# Shaping an antibody against an LpdD-like protein

Our target is a bacterial LpdD-like chaperone-like domain-containing protein: MKEYHTIIAENSKYQIELKAFCCDTDYSVTICGGTHYHVGAVAFGYAKMETDNLPGHKATVSVICGFGHRDDEVARWAARYLATELKCNVSVTAGVHIGNASHDELNVLMENCREACRKLVLQISDEKSKLS

We start from this antibody Fv, numbered sequentially along each chain: VH: QVQLVQSGAEVKKPGASVKVSCKASGYTFTSHNIHWVRQAPGQGLEWMGWILPKAGYTNYAQKFQGRVTMTRDTSISTAYMELSRLRSDDTAVYYCARLSPDPSNYLRTSLDYWGQGTLVTVSS VL: DIQMTQSPSSLSASVGDRVTITCRASQSIDDYLNWYQQKPGKAPKLLIYAASTLQSGVPSRFSGSGSGTDFTLTISSLQPEDFATYYCQQTNLSPYTFGQGTKVEIK

Folding the sequences together gives this model.
Amino acid sequence: MKEYHTIIAENSKYQIELKAFCCDTDYSVTICGGTHYHVGAVAFGYAKMETDNLPGHKATVSVICGFGHRDDEVARWAARYLATELKCNVSVTAGVHIGNASHDELNVLMENCREACRKLVLQISDEKSKLS
Amino acid sequence: QVQLVQSGAEVKKPGASVKVSCKASGYTFTSHNIHWVRQAPGQGLEWMGWILPKAGYTNYAQKFQGRVTMTRDTSISTAYMELSRLRSDDTAVYYCARLSPDPSNYLRTSLDYWGQGTLVTVSS
Amino acid sequence: DIQMTQSPSSLSASVGDRVTITCRASQSIDDYLNWYQQKPGKAPKLLIYAASTLQSGVPSRFSGSGSGTDFTLTISSLQPEDFATYYCQQTNLSPYTFGQGTKVEIK
Repeated sequence: MKEYHTIIAENSKYQIELKAFCCDTDYSVTICGGTHYHVGAVAFGYAKMETDNLPGHKATVSVICGFGHRDDEVARWAARYLATELKCNVSVTAGVHIGNASHDELNVLMENCREACRKLVLQISDEKSKLS
Repeated sequence: QVQLVQSGAEVKKPGASVKVSCKASGYTFTSHNIHWVRQAPGQGLEWMGWILPKAGYTNYAQKFQGRVTMTRDTSISTAYMELSRLRSDDTAVYYCARLSPDPSNYLRTSLDYWGQGTLVTVSS
Repeated sequence: DIQMTQSPSSLSASVGDRVTITCRASQSIDDYLNWYQQKPGKAPKLLIYAASTLQSGVPSRFSGSGSGTDFTLTISSLQPEDFATYYCQQTNLSPYTFGQGTKVEIK
């Protein structure tokens, strides 16, 4: 399987690491970061609907999360974003943690998760343009 | 009562630099990100970037990457924005604003308090 | 970058009128959209965040709706203090772009 790897804010407590595997047309994605990697939530983004041709349509998302974790926010956002932009099905596993994080530190982690997802879309788009 | 007080208006020549200050009071300075937004005369709002005061970590709009530097001094609760190699189209009012994330969803954020703005005029 | 397009660019209205302003995103931003009010010579003031949540201290005549790409700010009964310029801002992806503004003027 083709693999993708991105690190944002490497060697800091705001680090986000993304790994993805290409499953033919679909992707399996893991996003971990902060000071302790774990599995806090899993989301599935589904892009195929009978209304795919309607303007402004976005992917449907289902989420499973563990007790007391806020990783569902990341998993949901990433699954929706990636499935919409890549026009495919995407699974996202998320586990991002900083011990005793302040609200602004959590926001920075979320910003870095978004950047990691944006870079994944750019990597995949660049590869597709080379094969055309 | 949350307040952001900015430094006074400045007149600069093309090629110079400007550093605008933003002093915070009424809250814990290191608990909120500071965003910088500018507005050219008669124009709309343009987002420039943010700083995390606790660690000095920054994020800049690509348009300003390489020309903007955002810093802070936590001992005096003050954020700074420096813009270098000024051009006439950098003439604007520069605002600092406090980020407030929604505690129930940290992806939902807003700029809830703004400084009064600092006019920077770039003319030869 | 996500482009935010407001409509109309300006409008004239009378006190008591219902005013509707729209904001359209170039791609889906879910509900990551804020509305600001700006009066001449003043900083913007937050009105609504997360598309529809009213900021504390903002009058209930202001309301927001929408998700995805199409959003609306409504003033149910325009007051004299509401003559201002209104901006939407997306917070889905950096750079966190603003609409070009909608000026609401006295008729």

Every structure and outcome here comes from comparing computed predictions, not from measurement.

## 1. Light-chain Tyr32Val/Leu93Tyr

Both original residues rest against target Trp77, and Leu93 also meets target Tyr81. When these replacements are applied, contact with the target should weaken sharply. No reliable pose emerges. Disturbing both sides of the tryptophan may be responsible, and the start remains our working design.

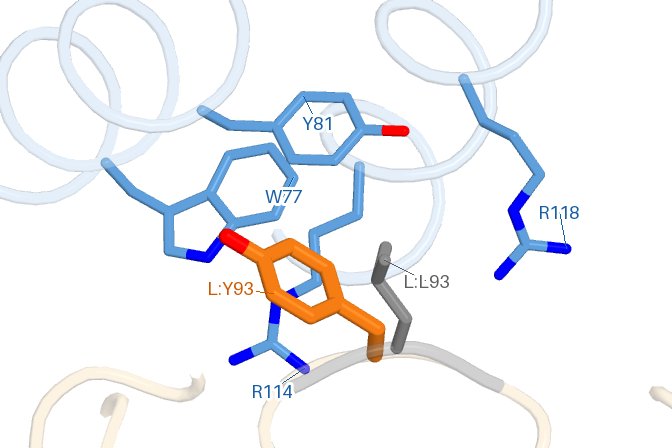
Light-chain Leu93Tyr is overlaid on the earlier pose, old side chain gray and new orange, with target Trp77 and Tyr81 in blue. The close-ups each come from a single predicted structure, whose polar contacts are dashed; only those that persist from model to model count as bonds in the text.

## 2. Heavy-chain Leu52Phe/Asn105Ser

Leu52 touches target Tyr14, Asp104 and Val108, while Asn105 meets target Glu73. Now, with this pair, predicted binding stays about where it was. Phenylalanine trades Asp104 for target Glu105, and serine hydrogen-bonds to Glu73. The exchanges seem to balance, so we keep neither.

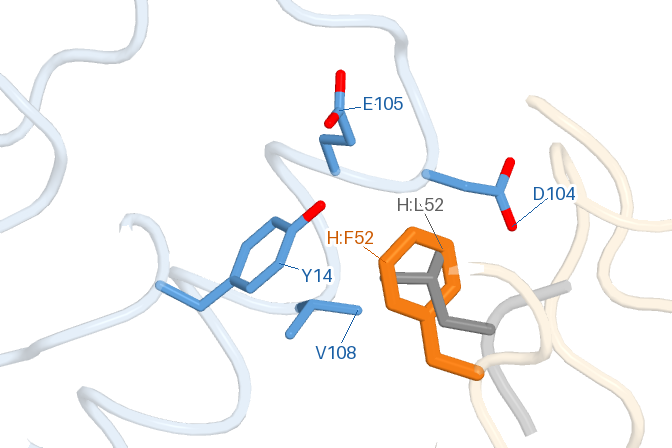
Heavy-chain Leu52Phe appears with target Tyr14, Asp104, Glu105 and Val108.

## 3. Heavy-chain Asn33Ser/light-chain Asp30Thr

Asn33 only grazes the target, but Asp30 forms salt bridges with target Lys58 and Arg80. For this variant, predicted affinity declines steeply, with no dependable placement of the antibody. Losing the negative charge is a plausible cause, though we cannot separate the replacements. We discard both.

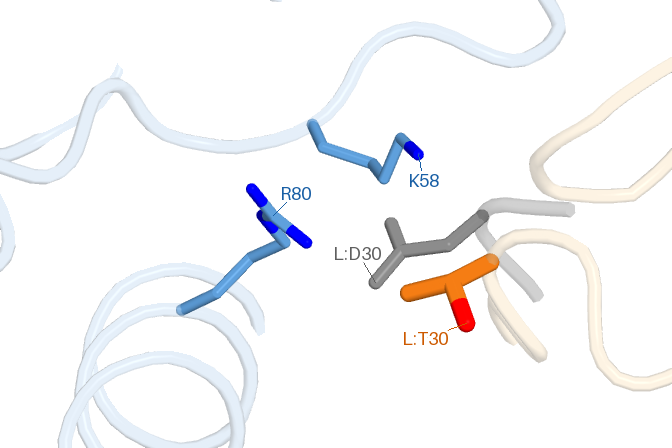
Light-chain Asp30Thr is shown with target Lys58 and Arg80.

## 4. Heavy-chain Tyr57Trp/light-chain Ser94Glu

Tyr57 lies against target Ala9 and Val108, and Ser94 makes a backbone hydrogen bond to target Arg118. When both are replaced, binding should weaken greatly. The pose is too uncertain to tell us whether either larger side chain crowds its site. Neither stays.

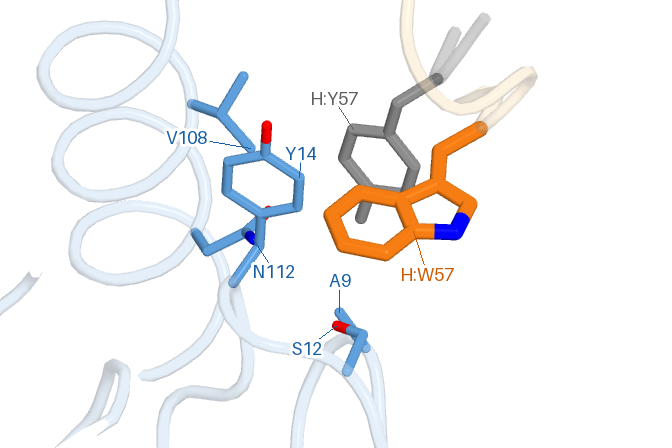
Heavy-chain Tyr57Trp appears with target Ala9, Tyr14 and Val108.

## 5. Heavy-chain Pro101Tyr

This CDR-H3 proline hardly reaches target His103 and Asn107. When it comes to Pro101Tyr, predicted binding gets better. Tyrosine settles against both, and against target Asp104, so its ring probably covers helix surface that proline leaves bare. This becomes the working design.

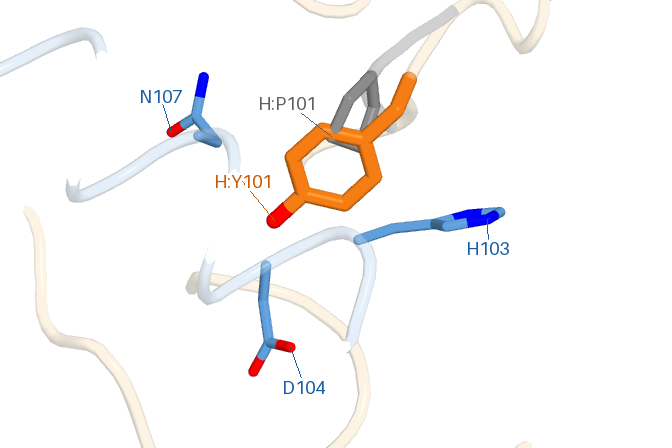
Heavy-chain Pro101Tyr is drawn with target His103, Asp104 and Asn107.

## 6. Heavy-chain Asn33Leu/Tyr106Leu

Asn33 now hydrogen-bonds to target Asn107. Tyr106 contacts target Arg70, His103 and Leu106, hydrogen-bonding to the histidine. For this variant, predicted affinity improves.

Heavy-chain Leu33 leans on target Asp104 and Val108. Heavy-chain Leu106 keeps tyrosine's neighbours, adds target Met110, and makes backbone hydrogen bonds to target Glu73 and Asn107. A closer nonpolar fit at either site could explain the gain, and we carry both forward.

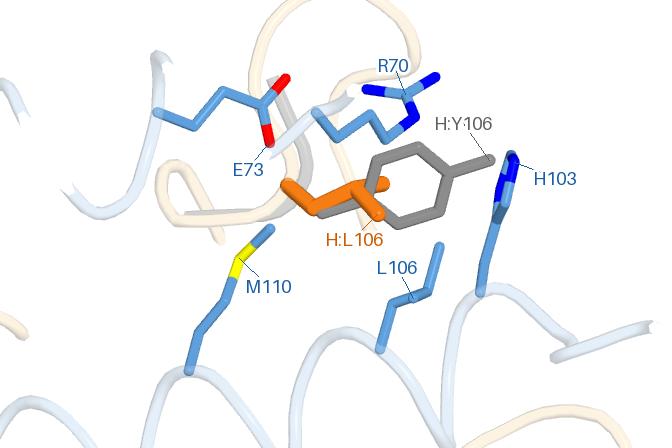
Heavy-chain Tyr106Leu appears with target Arg70, His103, Leu106 and Met110.

## 7. Heavy-chain Arg108Lys/light-chain Tyr96Phe

Arg108 has no lasting target contact, whereas Tyr96 hydrogen-bonds to target Glu111 and Arg114. When these replacements are applied, binding should strengthen.

Yet lysine finds no steady partner, and phenylalanine, lacking the hydroxyl, only skims Glu111. Heavy-chain Leu107 does gain contact with target Arg114, but the contacts do not clearly explain the result. Both replacements join the working design.

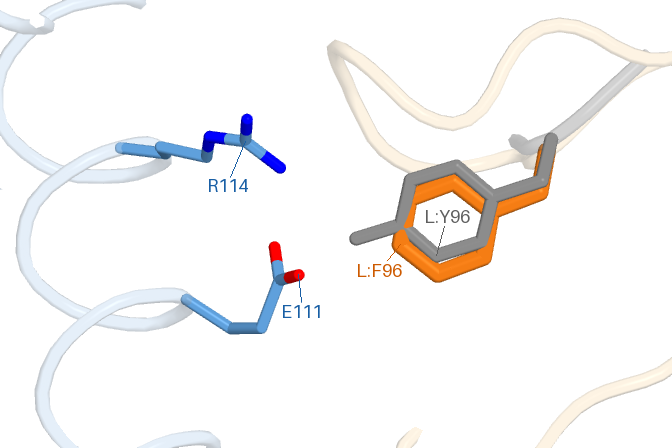
Light-chain Tyr96Phe is shown with target Glu111 and Arg114.

## 8. Heavy-chain Leu106Arg/Leu107Lys

Between them, these leucines cover target Arg70, Trp77, His103, Leu106, Met110 and Arg114. Now, with two positive charges here, predicted binding gets much worse. Arginine holds no stable contact, and lysine merely brushes Arg70. A greasy patch flanked by target arginines probably disfavors cations, so the leucines stay.

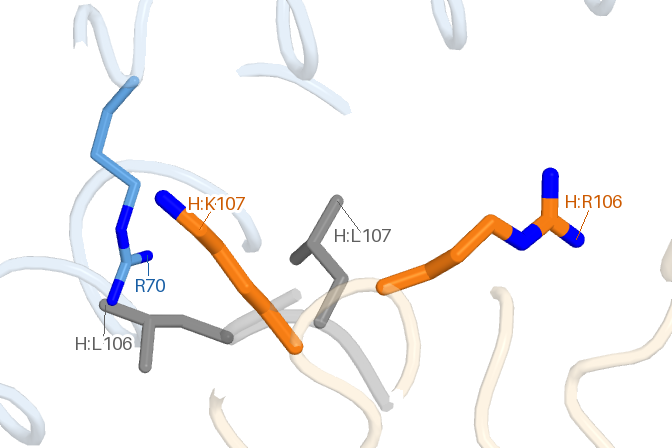
Heavy-chain Leu106Arg/Leu107Lys appears with target Arg70, the old binder overlaid on the new pose.

## 9. Heavy-chain Leu33Lys/Leu107Glu

Leu33 meets target Asp104 and Val108, while Leu107 meets target Trp77, Met110 and Arg114. For this variant, predicted affinity declines sharply, and no credible pose remains. Each new charge has an opposite charge nearby, but burial against nonpolar surface may cost more than pairing repays. We drop both.

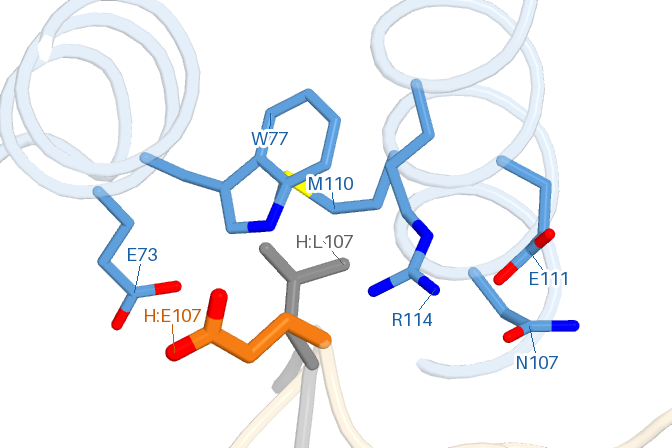
Heavy-chain Leu107Glu is drawn with target Trp77, Met110 and Arg114.

## 10. Light-chain Tyr32Thr

This CDR-L1 tyrosine lies against target Trp77. When it alone is replaced, contact with the target should weaken. Threonine loses the tryptophan and only grazes target Arg114, suggesting that a short, branched side chain cannot stand in for the ring. The earlier valine variant fits that reading. We keep tyrosine.

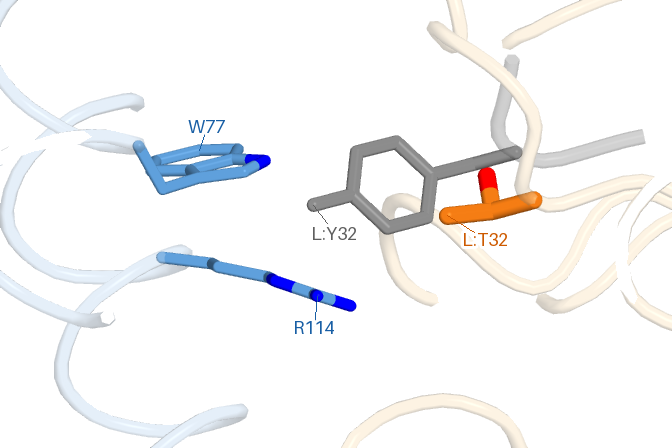
Light-chain Tyr32Thr appears with target Trp77 and Arg114.

## 11. Heavy-chain His32Asp/light-chain Leu93Phe

His32 just reaches target Asp104, and Leu93 contacts target Trp77, Tyr81 and Arg114. When it comes to this pair, modelled binding gets far worse.

Aspartate remains near Asp104, while phenylalanine keeps leucine's partners and adds target Arg118. Elsewhere, heavy-chain Tyr57 loses target Ala9 and Asn112. Charge repulsion or extra bulk could be shifting the interface, and we take neither replacement.

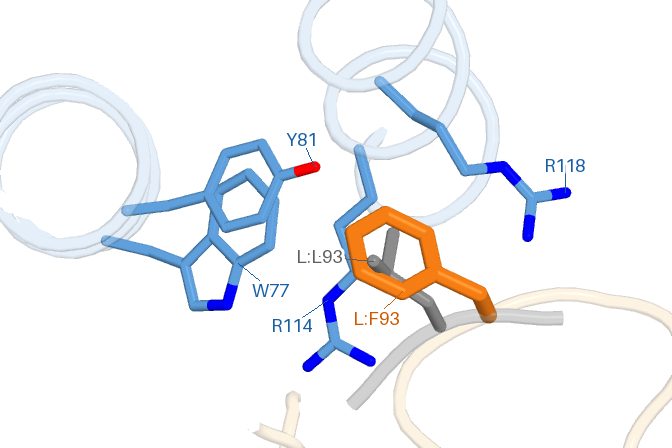
Light-chain Leu93Phe is shown with target Trp77, Tyr81, Arg114 and Arg118.

## 12. Heavy-chain Ser31Gly

This CDR-H1 serine makes only glancing contact with target Asp104. For the Ser31Gly variant, predicted affinity holds about steady. Glycine's contact is equally faint, so the hydroxyl apparently contributes little. The working design is unchanged.

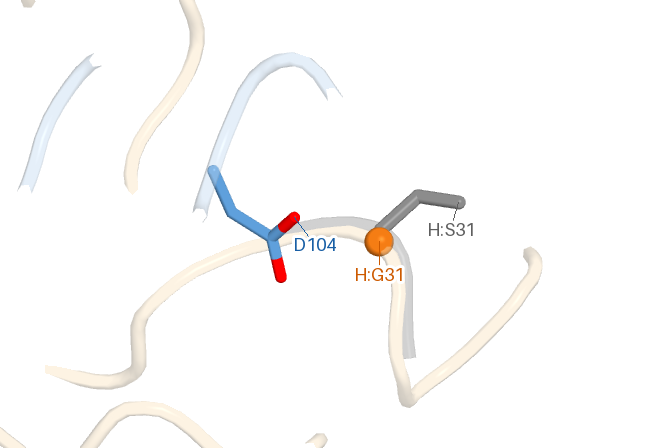
Heavy-chain Ser31Gly appears with target Asp104.

## 13. Heavy-chain Tyr101Asn

Tyr101 currently rests on target Asp104 and Asn107. When asparagine takes its place, binding should weaken. The smaller residue scarcely reaches target His103 and Asn107, much like the original proline. Both comparisons suggest that the ring's reach matters, so we retain it.

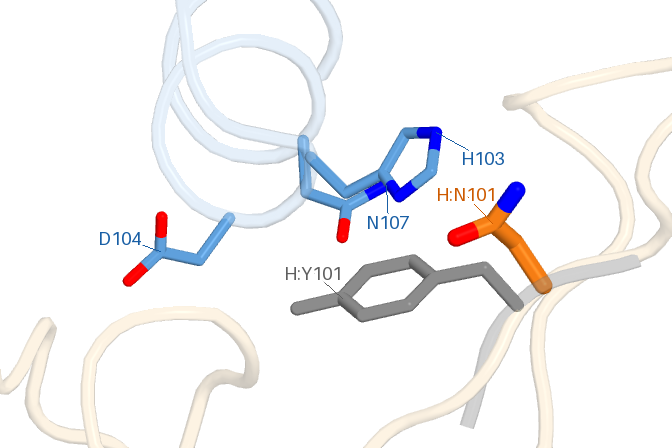
Heavy-chain Tyr101Asn is drawn with target His103, Asp104 and Asn107.

## 14. Light-chain Thr91Arg

Thr91, in CDR-L3, makes a backbone hydrogen bond to target Arg114. Now, with arginine here, predicted binding gets worse.

Arginine keeps that bond and gains a salt bridge to target Glu111, but sits near the positive Arg114. Heavy-chain Tyr101 also loses its hold on target Asp104 and Asn107. These costs probably outweigh the bridge, and threonine stays.

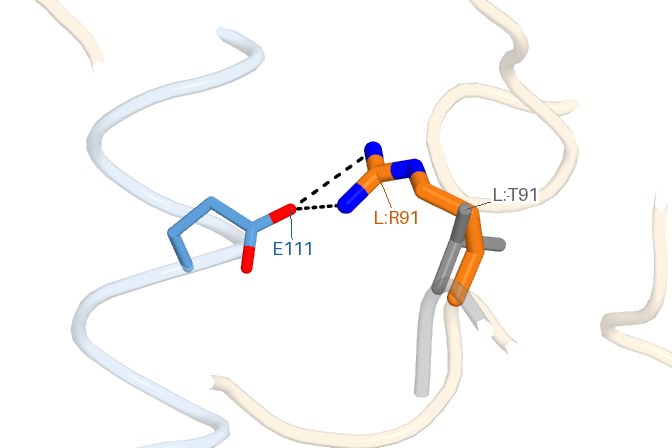
Light-chain Thr91Arg appears with target Glu111.

## 15. Light-chain Ser28Tyr

Ser28, in CDR-L1, lightly brushes target Thr84 and Glu85. For this variant, computed affinity holds roughly steady. Tyrosine does settle against target Lys58, Arg80 and Thr84, but extra contact at this edge seems to earn little. We keep serine.

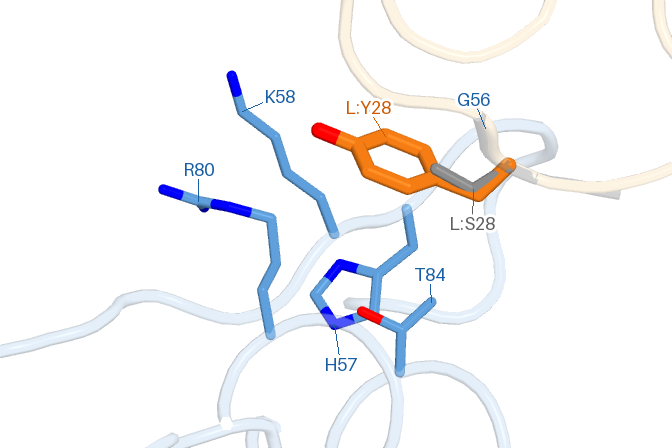
Light-chain Ser28Tyr is shown with target Lys58, Arg80 and Thr84.

## 16. Heavy-chain Leu106Ser

This CDR-H3 leucine nestles among target Arg70, His103, Leu106 and Met110. When serine replaces it, contact with the target should weaken. Serine only skims target His103 and Leu106, and neighbouring heavy-chain Leu107 loses target Trp77 and Arg114. Nonpolar bulk here probably seats the whole loop tip, so leucine remains.

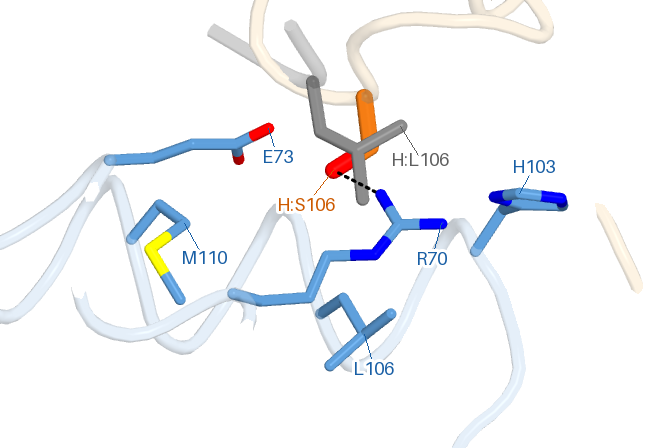
Heavy-chain Leu106Ser appears with target Arg70, His103, Leu106 and Met110.

## What this target wants

Our best design combines heavy-chain Asn33Leu/Pro101Tyr/Tyr106Leu/Arg108Lys with light-chain Tyr96Phe. Its interface is confidently modelled, and it is predicted to bind far better than the start.

Here is its sequence: VH: QVQLVQSGAEVKKPGASVKVSCKASGYTFTSHLIHWVRQAPGQGLEWMGWILPKAGYTNYAQKFQGRVTMTRDTSISTAYMELSRLRSDDTAVYYCARLSYDPSNLLKTSLDYWGQGTLVTVSS VL: DIQMTQSPSSLSASVGDRVTITCRASQSIDDYLNWYQQKPGKAPKLLIYAASTLQSGVPSRFSGSGSGTDFTLTISSLQPEDFATYYCQQTNLSPFTFGQGTKVEIK

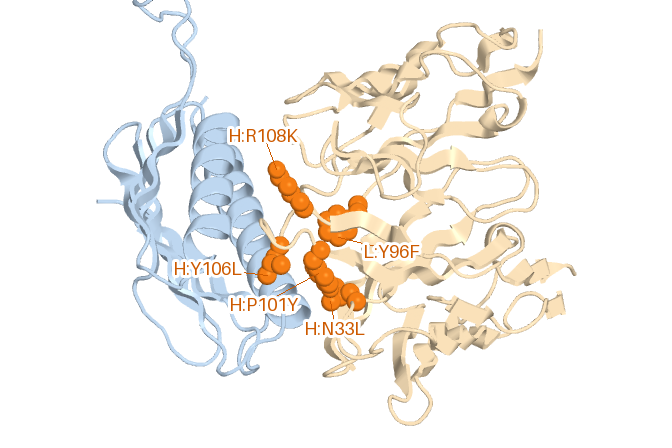
The final complex shows the target in pale blue and the binder in pale orange, with changed side chains as orange spheres.

So what should we take away? On the heavy chain, the predictions favor leucines at 106 and 107 against the patch around target Met110, and tyrosine at 101 over target Asp104 and Asn107. Heavy-chain Leu33, Trp50, Leu52 and Tyr57 supply nonpolar surface around target Val108.

On the light chain, they favor an aromatic ring at 32 against target Trp77, with Leu93 alongside, although that leucine is never tested alone. Backbone hydrogen bonds from CDR-L3 engage target Arg114 and Arg118. Salt bridges complete the interface, joining light-chain Asp30 to target Arg80 and heavy-chain Lys54 to target Glu105.

The predictions argue against shrinking the central side chains or putting charges in place of the contacting leucines. And before you count on a new salt bridge, look at which other charges sit beside it.